# Antibody variants against a Hyphomicrobium DUF465 domain-containing protein

Target, the DUF465 domain-containing protein (residues unprefixed): MDNLPDVWQDSYICNLFWRQMMAITAHLAELAEKHRALEERIDQVVARPGSDDIEIRRLKQEKLKLKDEMERLRRETRH

Starting antibody Fv (heavy chain H:, light chain L:, each numbered sequentially): VH: QVQLQESGPGLVKPSETLSLTCTVSGFSMSFLEFHWVRQAPGKGLEWLGVISSSGSATYNTPFTSRLTISVDTSKNQFSLKLSSVTAADTAVYYCARSATSPLDHWGQGTLVTVSS VL: EIVLTQSPDFQSVTPKEKVTITCRASQSIYYLLHWYQQKPDQSPKLLIKHISTLESGIPSRFSGSGSGTDFTLTINSLEAEDAATYYCQQGYDDPYTFGQGTKLEIK

Predicted complex (target, then binder):
């Protein structure tokens, strides 16, 4: 069993980790909302008569960028 | 008006290749994704894979060695080939499409039986 | 792979009553949860996309809720035509996965 604690100012370091985790979680939630809005927008554009292929391509590229950023942040929180 | 229809042999011998075609109509295939889903009799839905209109395919893990999905936009078709079939591959096979992630339109399904 | 677990597997329900079906994901799938209805001898039909958005033509007695890992499909006043098997599906990561299904029967 490891001895507790070797960390110098436990409340200070705990507060730093807590604040970083809360910031990452808040950022993930923001990215998820943007991603949802893009999927809903793509659905609307695809449903229109005479779909705008240029707009659909642009929206799908933005969606992929958001997904990649979300996955990067998720990997940072896996511990 | 949006339609997807599966076609192909309903009976396939063990060890041979199951081959299906989905013909689409009423919409452009551009910027959409095309899925194969199967359902064994009395069982749930199993996602097999997806192909983009540009030909990029992704397969469910158990099928990566046996499954090929292809698309021919000039014919309004995409297809499935599943090699080395066994009785466990007996199922109703559905084609479906998506713009994002929900599968918003499905074909009627075709039963494929693997039997000697 | 993301596992979706539905509850219950089977439910026998009186007409006009409220029905709830749950779907739980093995990890967060954010808003990328969709519901399908499959009547006997028919293909699945999309009911609800992105947790709570009803597909065109779906009766307002159907609703969806939840977030992250826990999701619910609600039928507020069950009709006889709602006898079917219901599936949730996640569209967050490949491979897409479905729940095992919930069969609803009318008493």

All structures and outcomes here are computed predictions, plausible but untested by experiment.

## The first heavy and light loops

What happens with tyrosine in place of H:Phe31, in CDR-H1?

The modelled interaction hardly changes, so phenylalanine stays. Either ring rests against target Asp53, Ile56 and Arg57, and a backbone hydrogen bond to Lys60 persists. The added hydroxyl finds no partner.

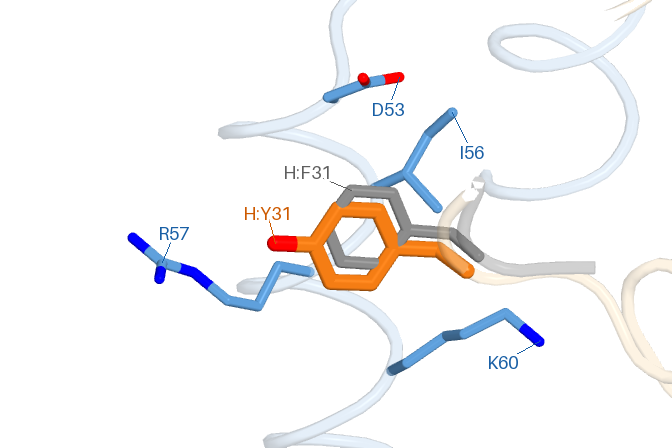
Tyrosine (orange) in place of H:Phe31 (gray), with target Asp53, Ile56, Arg57 and Lys60 (blue). In every panel, a dashed line is a polar contact in that particular model; only those that persist from model to model count as bonds in the text.

How does glutamate in place of L:Tyr30, in CDR-L1, fare?

It is predicted to destabilize the complex greatly. Tyrosine lies against target Ala32, Met70 and Arg74, whereas the mutant cannot be placed reliably. A carboxylate probably suits this partly nonpolar patch poorly.

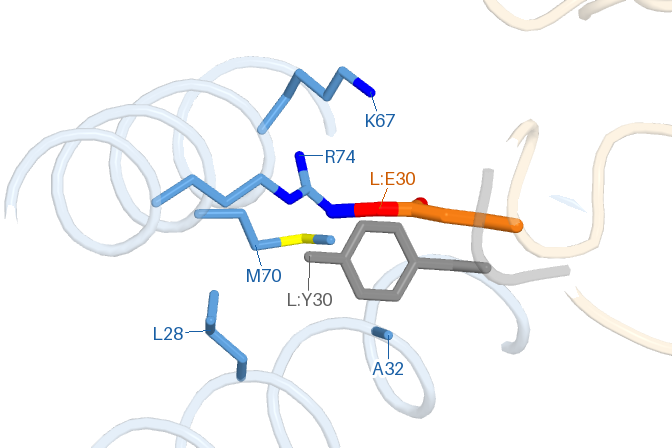
Glutamate in place of L:Tyr30, with target Leu28, Ala32, Lys67, Met70 and Arg74.

What about asparagine in place of L:Leu32, in the same loop?

Predicted stability is about the same, and leucine remains. Its packing against target His35 gives way to glancing contact with His35 and Glu39, perhaps offset by new contacts from L:His50 and L:Thr53 to Glu40.

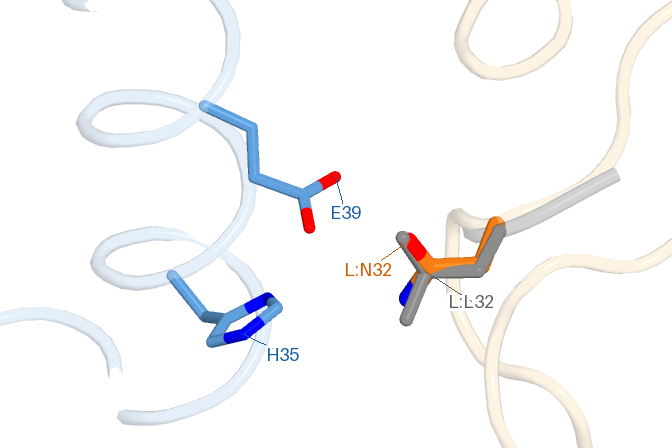
Asparagine in place of L:Leu32, beside target His35 and Glu39.

What does arginine in place of L:Tyr30 do?

The modelled interaction gets much weaker, with no dependable binding arrangement. Arginine lacks the ring that covers target Ala32 and Met70, and its charge may repel Arg74.

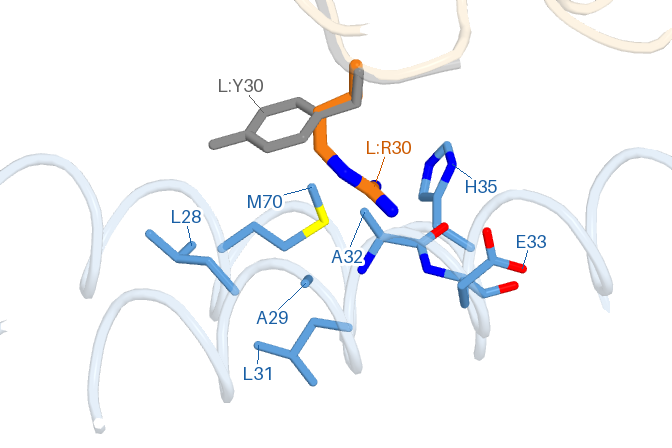
Arginine in place of L:Tyr30, overlaid on the earlier pose near target Leu28, Ala32, Glu33 and Met70.

## The first and second light loops

How does the complex respond to tryptophan in place of L:Thr53, in CDR-L2?

Predicted stability falls sharply. Threonine only grazes target Arg36 and Glu40, so lost contacts hardly explain this. Tryptophan may be too bulky, though the mutant's placement is too uncertain to tell.

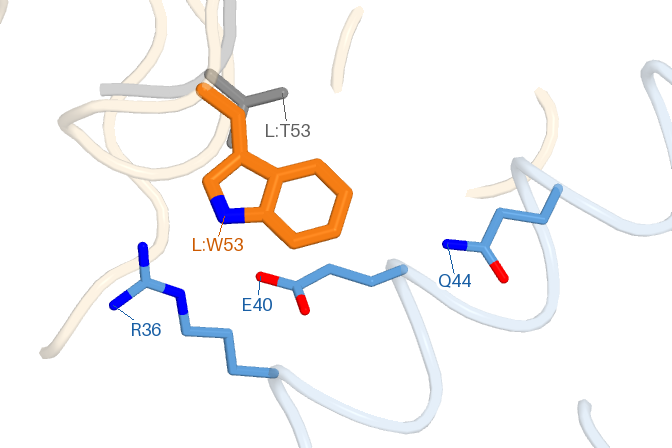
Tryptophan in place of L:Thr53, with target Arg36, Glu40 and Gln44.

What follows from valine in place of L:Tyr30?

The mutation is predicted to destabilize the complex severely, leaving no trustworthy pose. Although nonpolar, valine is probably too short to span target Ala32, Met70 and Arg74 as tyrosine does.

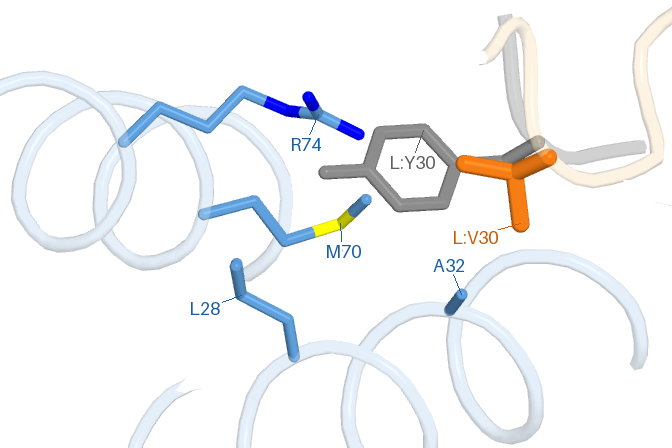
Valine in place of L:Tyr30, with target Leu28, Ala32, Met70 and Arg74.

And tyrosine in place of L:His50, in CDR-L2?

The modelled interaction becomes far weaker. Histidine hydrogen-bonds to target Glu39 and has a backbone hydrogen bond with Arg36, while the mutant has no well-defined pose. A larger, neutral ring may fit this mostly acidic site badly.

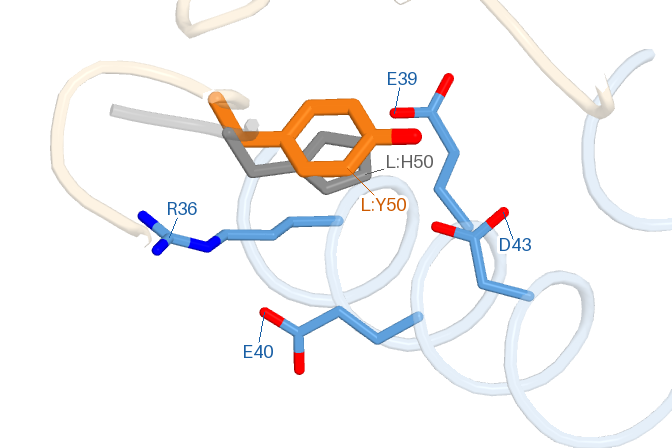
Tyrosine in place of L:His50, with target Arg36, Glu39, Glu40 and Asp43.

## The heavy-chain side

What is the effect of aspartate in place of H:Ala99, in CDR-H3?

A large destabilization is predicted, so the starting antibody remains the best design so far. Alanine nestles against target Val46, with a backbone hydrogen bond to Lys60. The mutant's pose is uncertain, but burying a charge beside valine is probably costly.

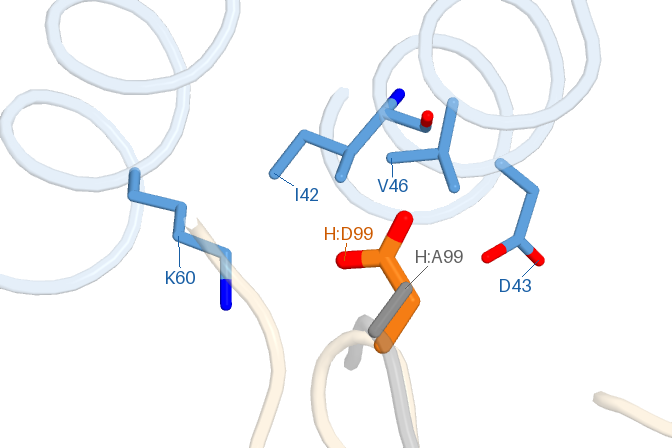
Aspartate in place of H:Ala99, overlaid on the earlier pose near target Ile42, Asp43, Val46 and Lys60.

How does alanine in place of H:Phe31 fare?

The modelled interaction gets stronger, and this mutant becomes the best design so far. Alanine gives up the packing against target Arg57 but keeps Asp53, Ile56 and the backbone bond to Lys60. Meanwhile, H:Ser30 gains a hydrogen bond to Asp53, and H:Leu32 meets Val46. Removing the ring may let the loop settle closer. The Val46 contact alone seems insufficient, since the tyrosine mutant gains it too.

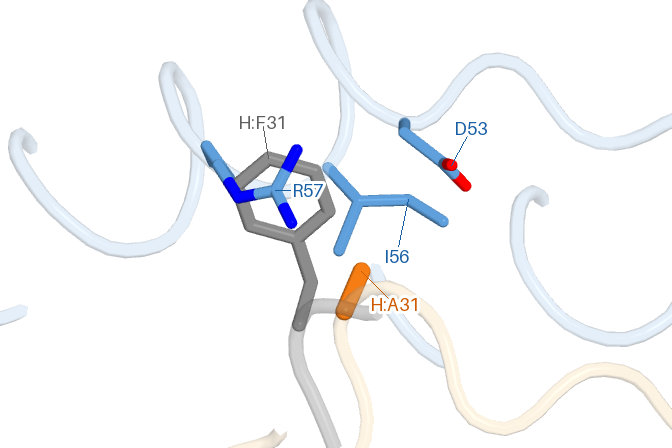
Alanine in place of H:Phe31, with target Asp53, Ile56 and Arg57.

## The light chain around target His35 and Glu39

What happens with arginine in place of L:His50?

It is predicted to stabilize the complex greatly and is carried forward. The backbone bond with target Arg36 survives, while histidine's hydrogen bond to Glu39 gives way to salt bridges with Glu39 and Asp43. Arginine also lies along Glu39 and Glu40, and L:Tyr31 gains contact with Glu39. A long, positively charged side chain probably complements this acidic stretch of helix better than histidine or tyrosine can.

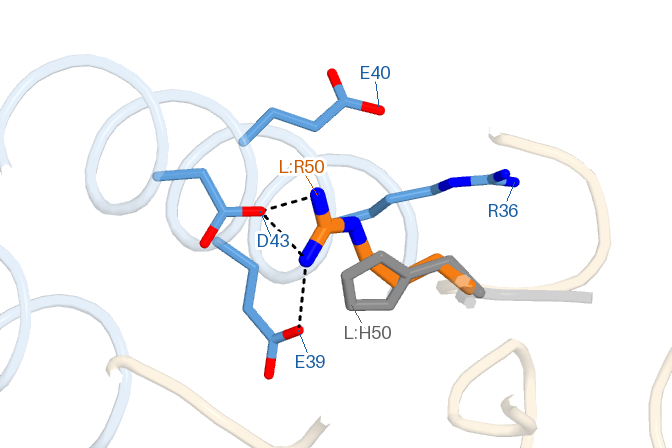
Arginine in place of L:His50, with target Arg36, Glu39, Glu40 and Asp43.

What comes of glycine in place of L:Leu32?

The modelled interaction strengthens, and glycine joins the best design so far. Leucine's contact with target His35 disappears, and glycine makes no lasting contact of its own. Neighbouring L:Tyr31 leaves His35 and hydrogen-bonds to Glu33. Extra room or backbone freedom, which asparagine would not offer, may let the loop sit more comfortably.

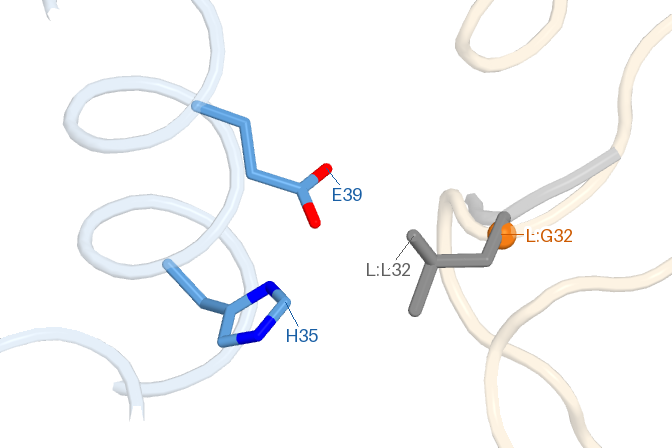
Glycine in place of L:Leu32, beside target His35 and Glu39.

How does tryptophan in place of L:Tyr92, in CDR-L3, compare?

Predicted stability holds roughly level, so tyrosine stays. Tryptophan retains target Lys67 and Met70 but trades the hydrogen bond and packing with Glu71 for contact with His35. L:Tyr31 also switches from Glu33 back to His35, and the gains and losses appear to cancel.

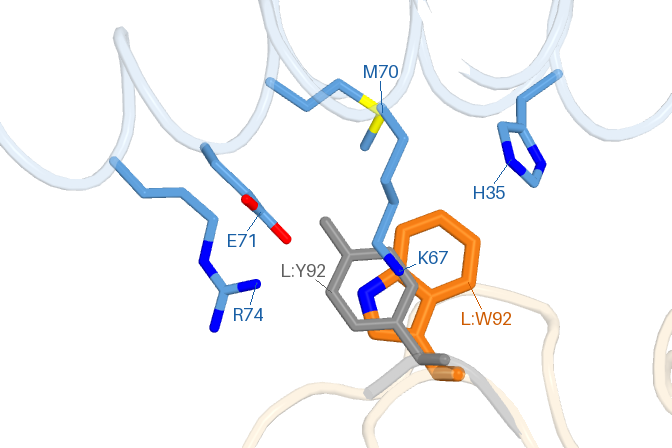
Tryptophan in place of L:Tyr92, with target His35, Lys67, Met70, Glu71 and Arg74.

## Around target Asp53 and Asp43

What does histidine in place of H:Ser28, in CDR-H1, do?

The modelled interaction is essentially unchanged, and the mutation is set aside. Serine only brushes target Asp53, and histidine finds no consistent partner, suggesting that this position contributes little.

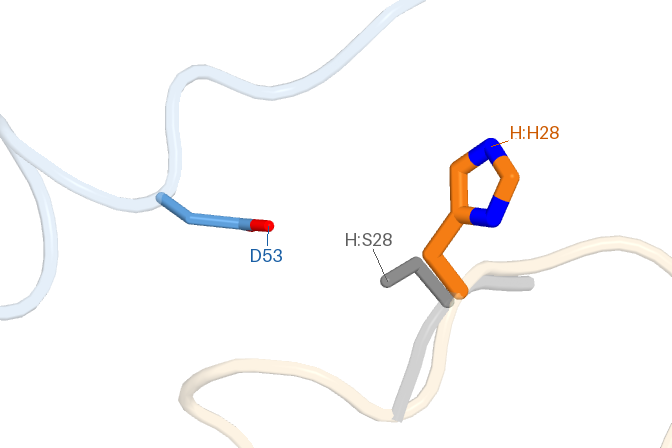
Histidine in place of H:Ser28, near target Asp53.

What about histidine in place of L:Arg50, restoring the starting residue?

The reversal is predicted to destabilize the complex, so arginine stays. Histidine touches and hydrogen-bonds to target Glu39, but the Asp43 salt bridge and the packing against Arg36 are lost. This supports the inference that reach and charge matter here.

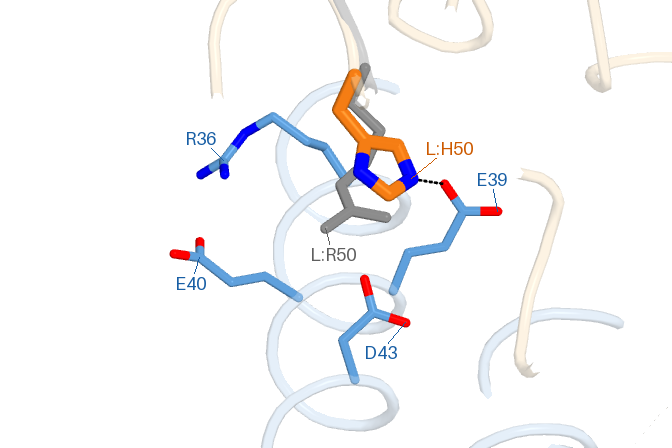
Histidine in place of L:Arg50, with target Arg36, Glu39, Glu40 and Asp43.

## Around target Arg74 and Arg57

How does tyrosine in place of L:Gln27, in CDR-L1, fare?

Little changes in predicted stability, and glutamine is retained. Its hydrogen bond to target Arg74 is exchanged for packing against the same residue, apparently an even trade.

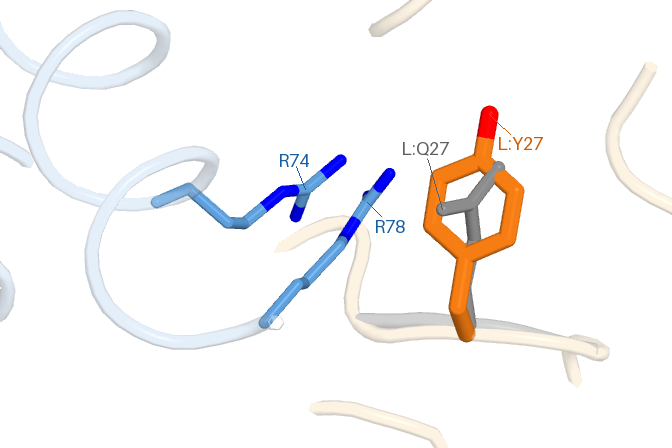
Tyrosine in place of L:Gln27, with target Arg74 and Arg78.

What does glutamate in place of L:Tyr30 do in the best design so far, with its accumulated mutations?

The modelled interaction gets weaker, and the mutant is dropped. Glutamate now forms a salt bridge with target Arg74, but the packing against Ala32 and Met70 is gone. L:Tyr92 also loses its hold on Glu71 and its packing against Lys67. The charge pair seemingly cannot repay those losses.

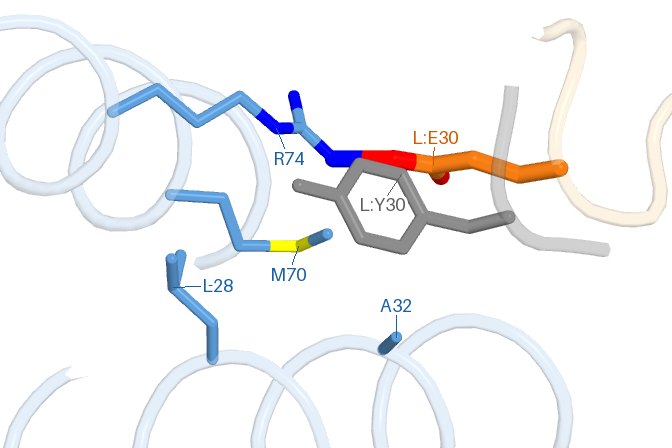
Glutamate in place of L:Tyr30, with target Leu28, Ala32, Met70 and Arg74.

And tryptophan in place of L:Tyr30?

This is predicted to destabilize the complex, so tyrosine remains. Tryptophan keeps target Ala32 and Met70 and reaches Leu28 but loses Arg74, while L:Tyr31 shifts from Glu33 to His35. The patch appears to favor tyrosine's particular shape over aromatic bulk alone.

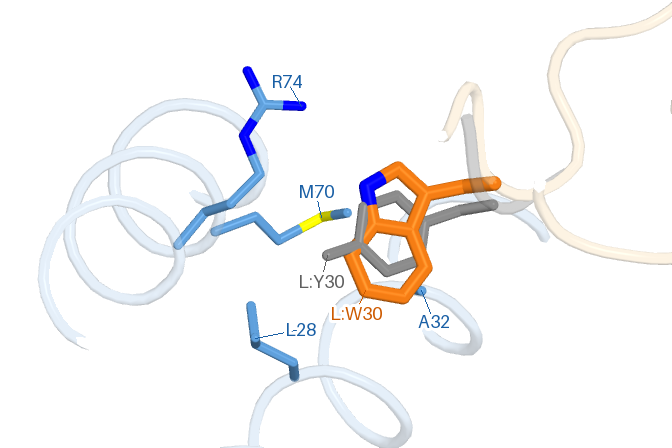
Tryptophan in place of L:Tyr30, with target Leu28, Ala32, Met70 and Arg74.

What results from glutamate in place of H:Ser30, in CDR-H1?

The modelled interaction stays much the same, and serine is kept. Serine hydrogen-bonds to target Asp53 and Arg57. Glutamate forms a salt bridge with Arg57 but brings its negative charge close to Asp53, so attraction and repulsion probably balance.

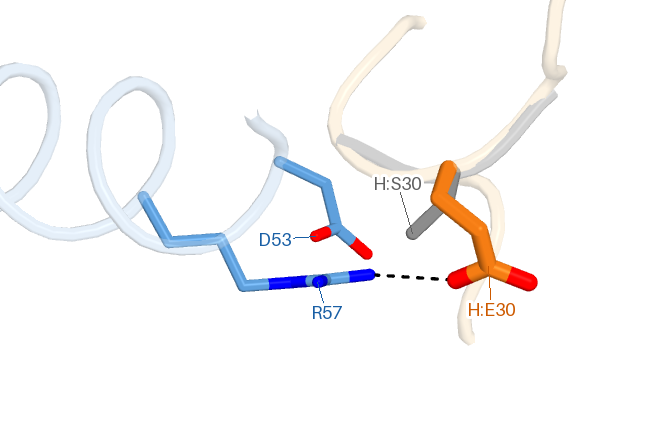
Glutamate in place of H:Ser30, with target Asp53 and Arg57.

## What this target wants from a binder

The best design overall has alanine in place of H:Phe31, arginine in place of L:His50 and glycine in place of L:Leu32. Its modelled interaction is far stronger than that of the starting antibody.

Final sequence: VH: QVQLQESGPGLVKPSETLSLTCTVSGFSMSALEFHWVRQAPGKGLEWLGVISSSGSATYNTPFTSRLTISVDTSKNQFSLKLSSVTAADTAVYYCARSATSPLDHWGQGTLVTVSS VL: EIVLTQSPDFQSVTPKEKVTITCRASQSIYYGLHWYQQKPDQSPKLLIKRISTLESGIPSRFSGSGSGTDFTLTINSLEAEDAATYYCQQGYDDPYTFGQGTKLEIK

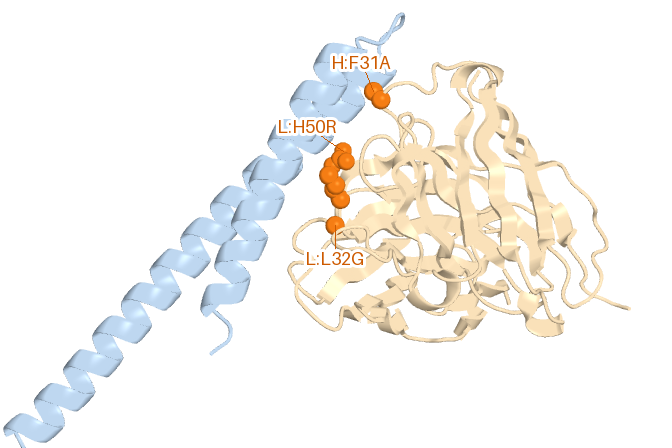
The whole final complex, with the target pale blue, the binder pale orange and side chains that differ from the start as orange spheres.

The predictions favor a long, positive side chain at light-chain position 50, facing target Glu39 and Asp43, with framework residue L:Lys49 also pairing with Asp43. They favor keeping L:Tyr30 against Ala32, Met70 and Arg74. Nearby, L:Tyr31 covers Ala32 and Arg36, while L:Tyr92 covers Lys67 and Met70, where tryptophan does about as well.

Elsewhere, the predictions prefer small residues: H:Ala31 against Asp53 and Ile56, H:Ala99 against Val46, and L:Gly32 near His35. The alanines also take part in backbone hydrogen bonds with Lys60. H:Ser28, H:Ser30 and L:Gln27 tolerate the replacements tried, with no clear predicted gain.

The changes to avoid, by these predictions, are charged, shorter or bulkier replacements for L:Tyr30, tyrosine or histidine in place of L:Arg50, tryptophan in place of L:Thr53, and aspartate in place of H:Ala99.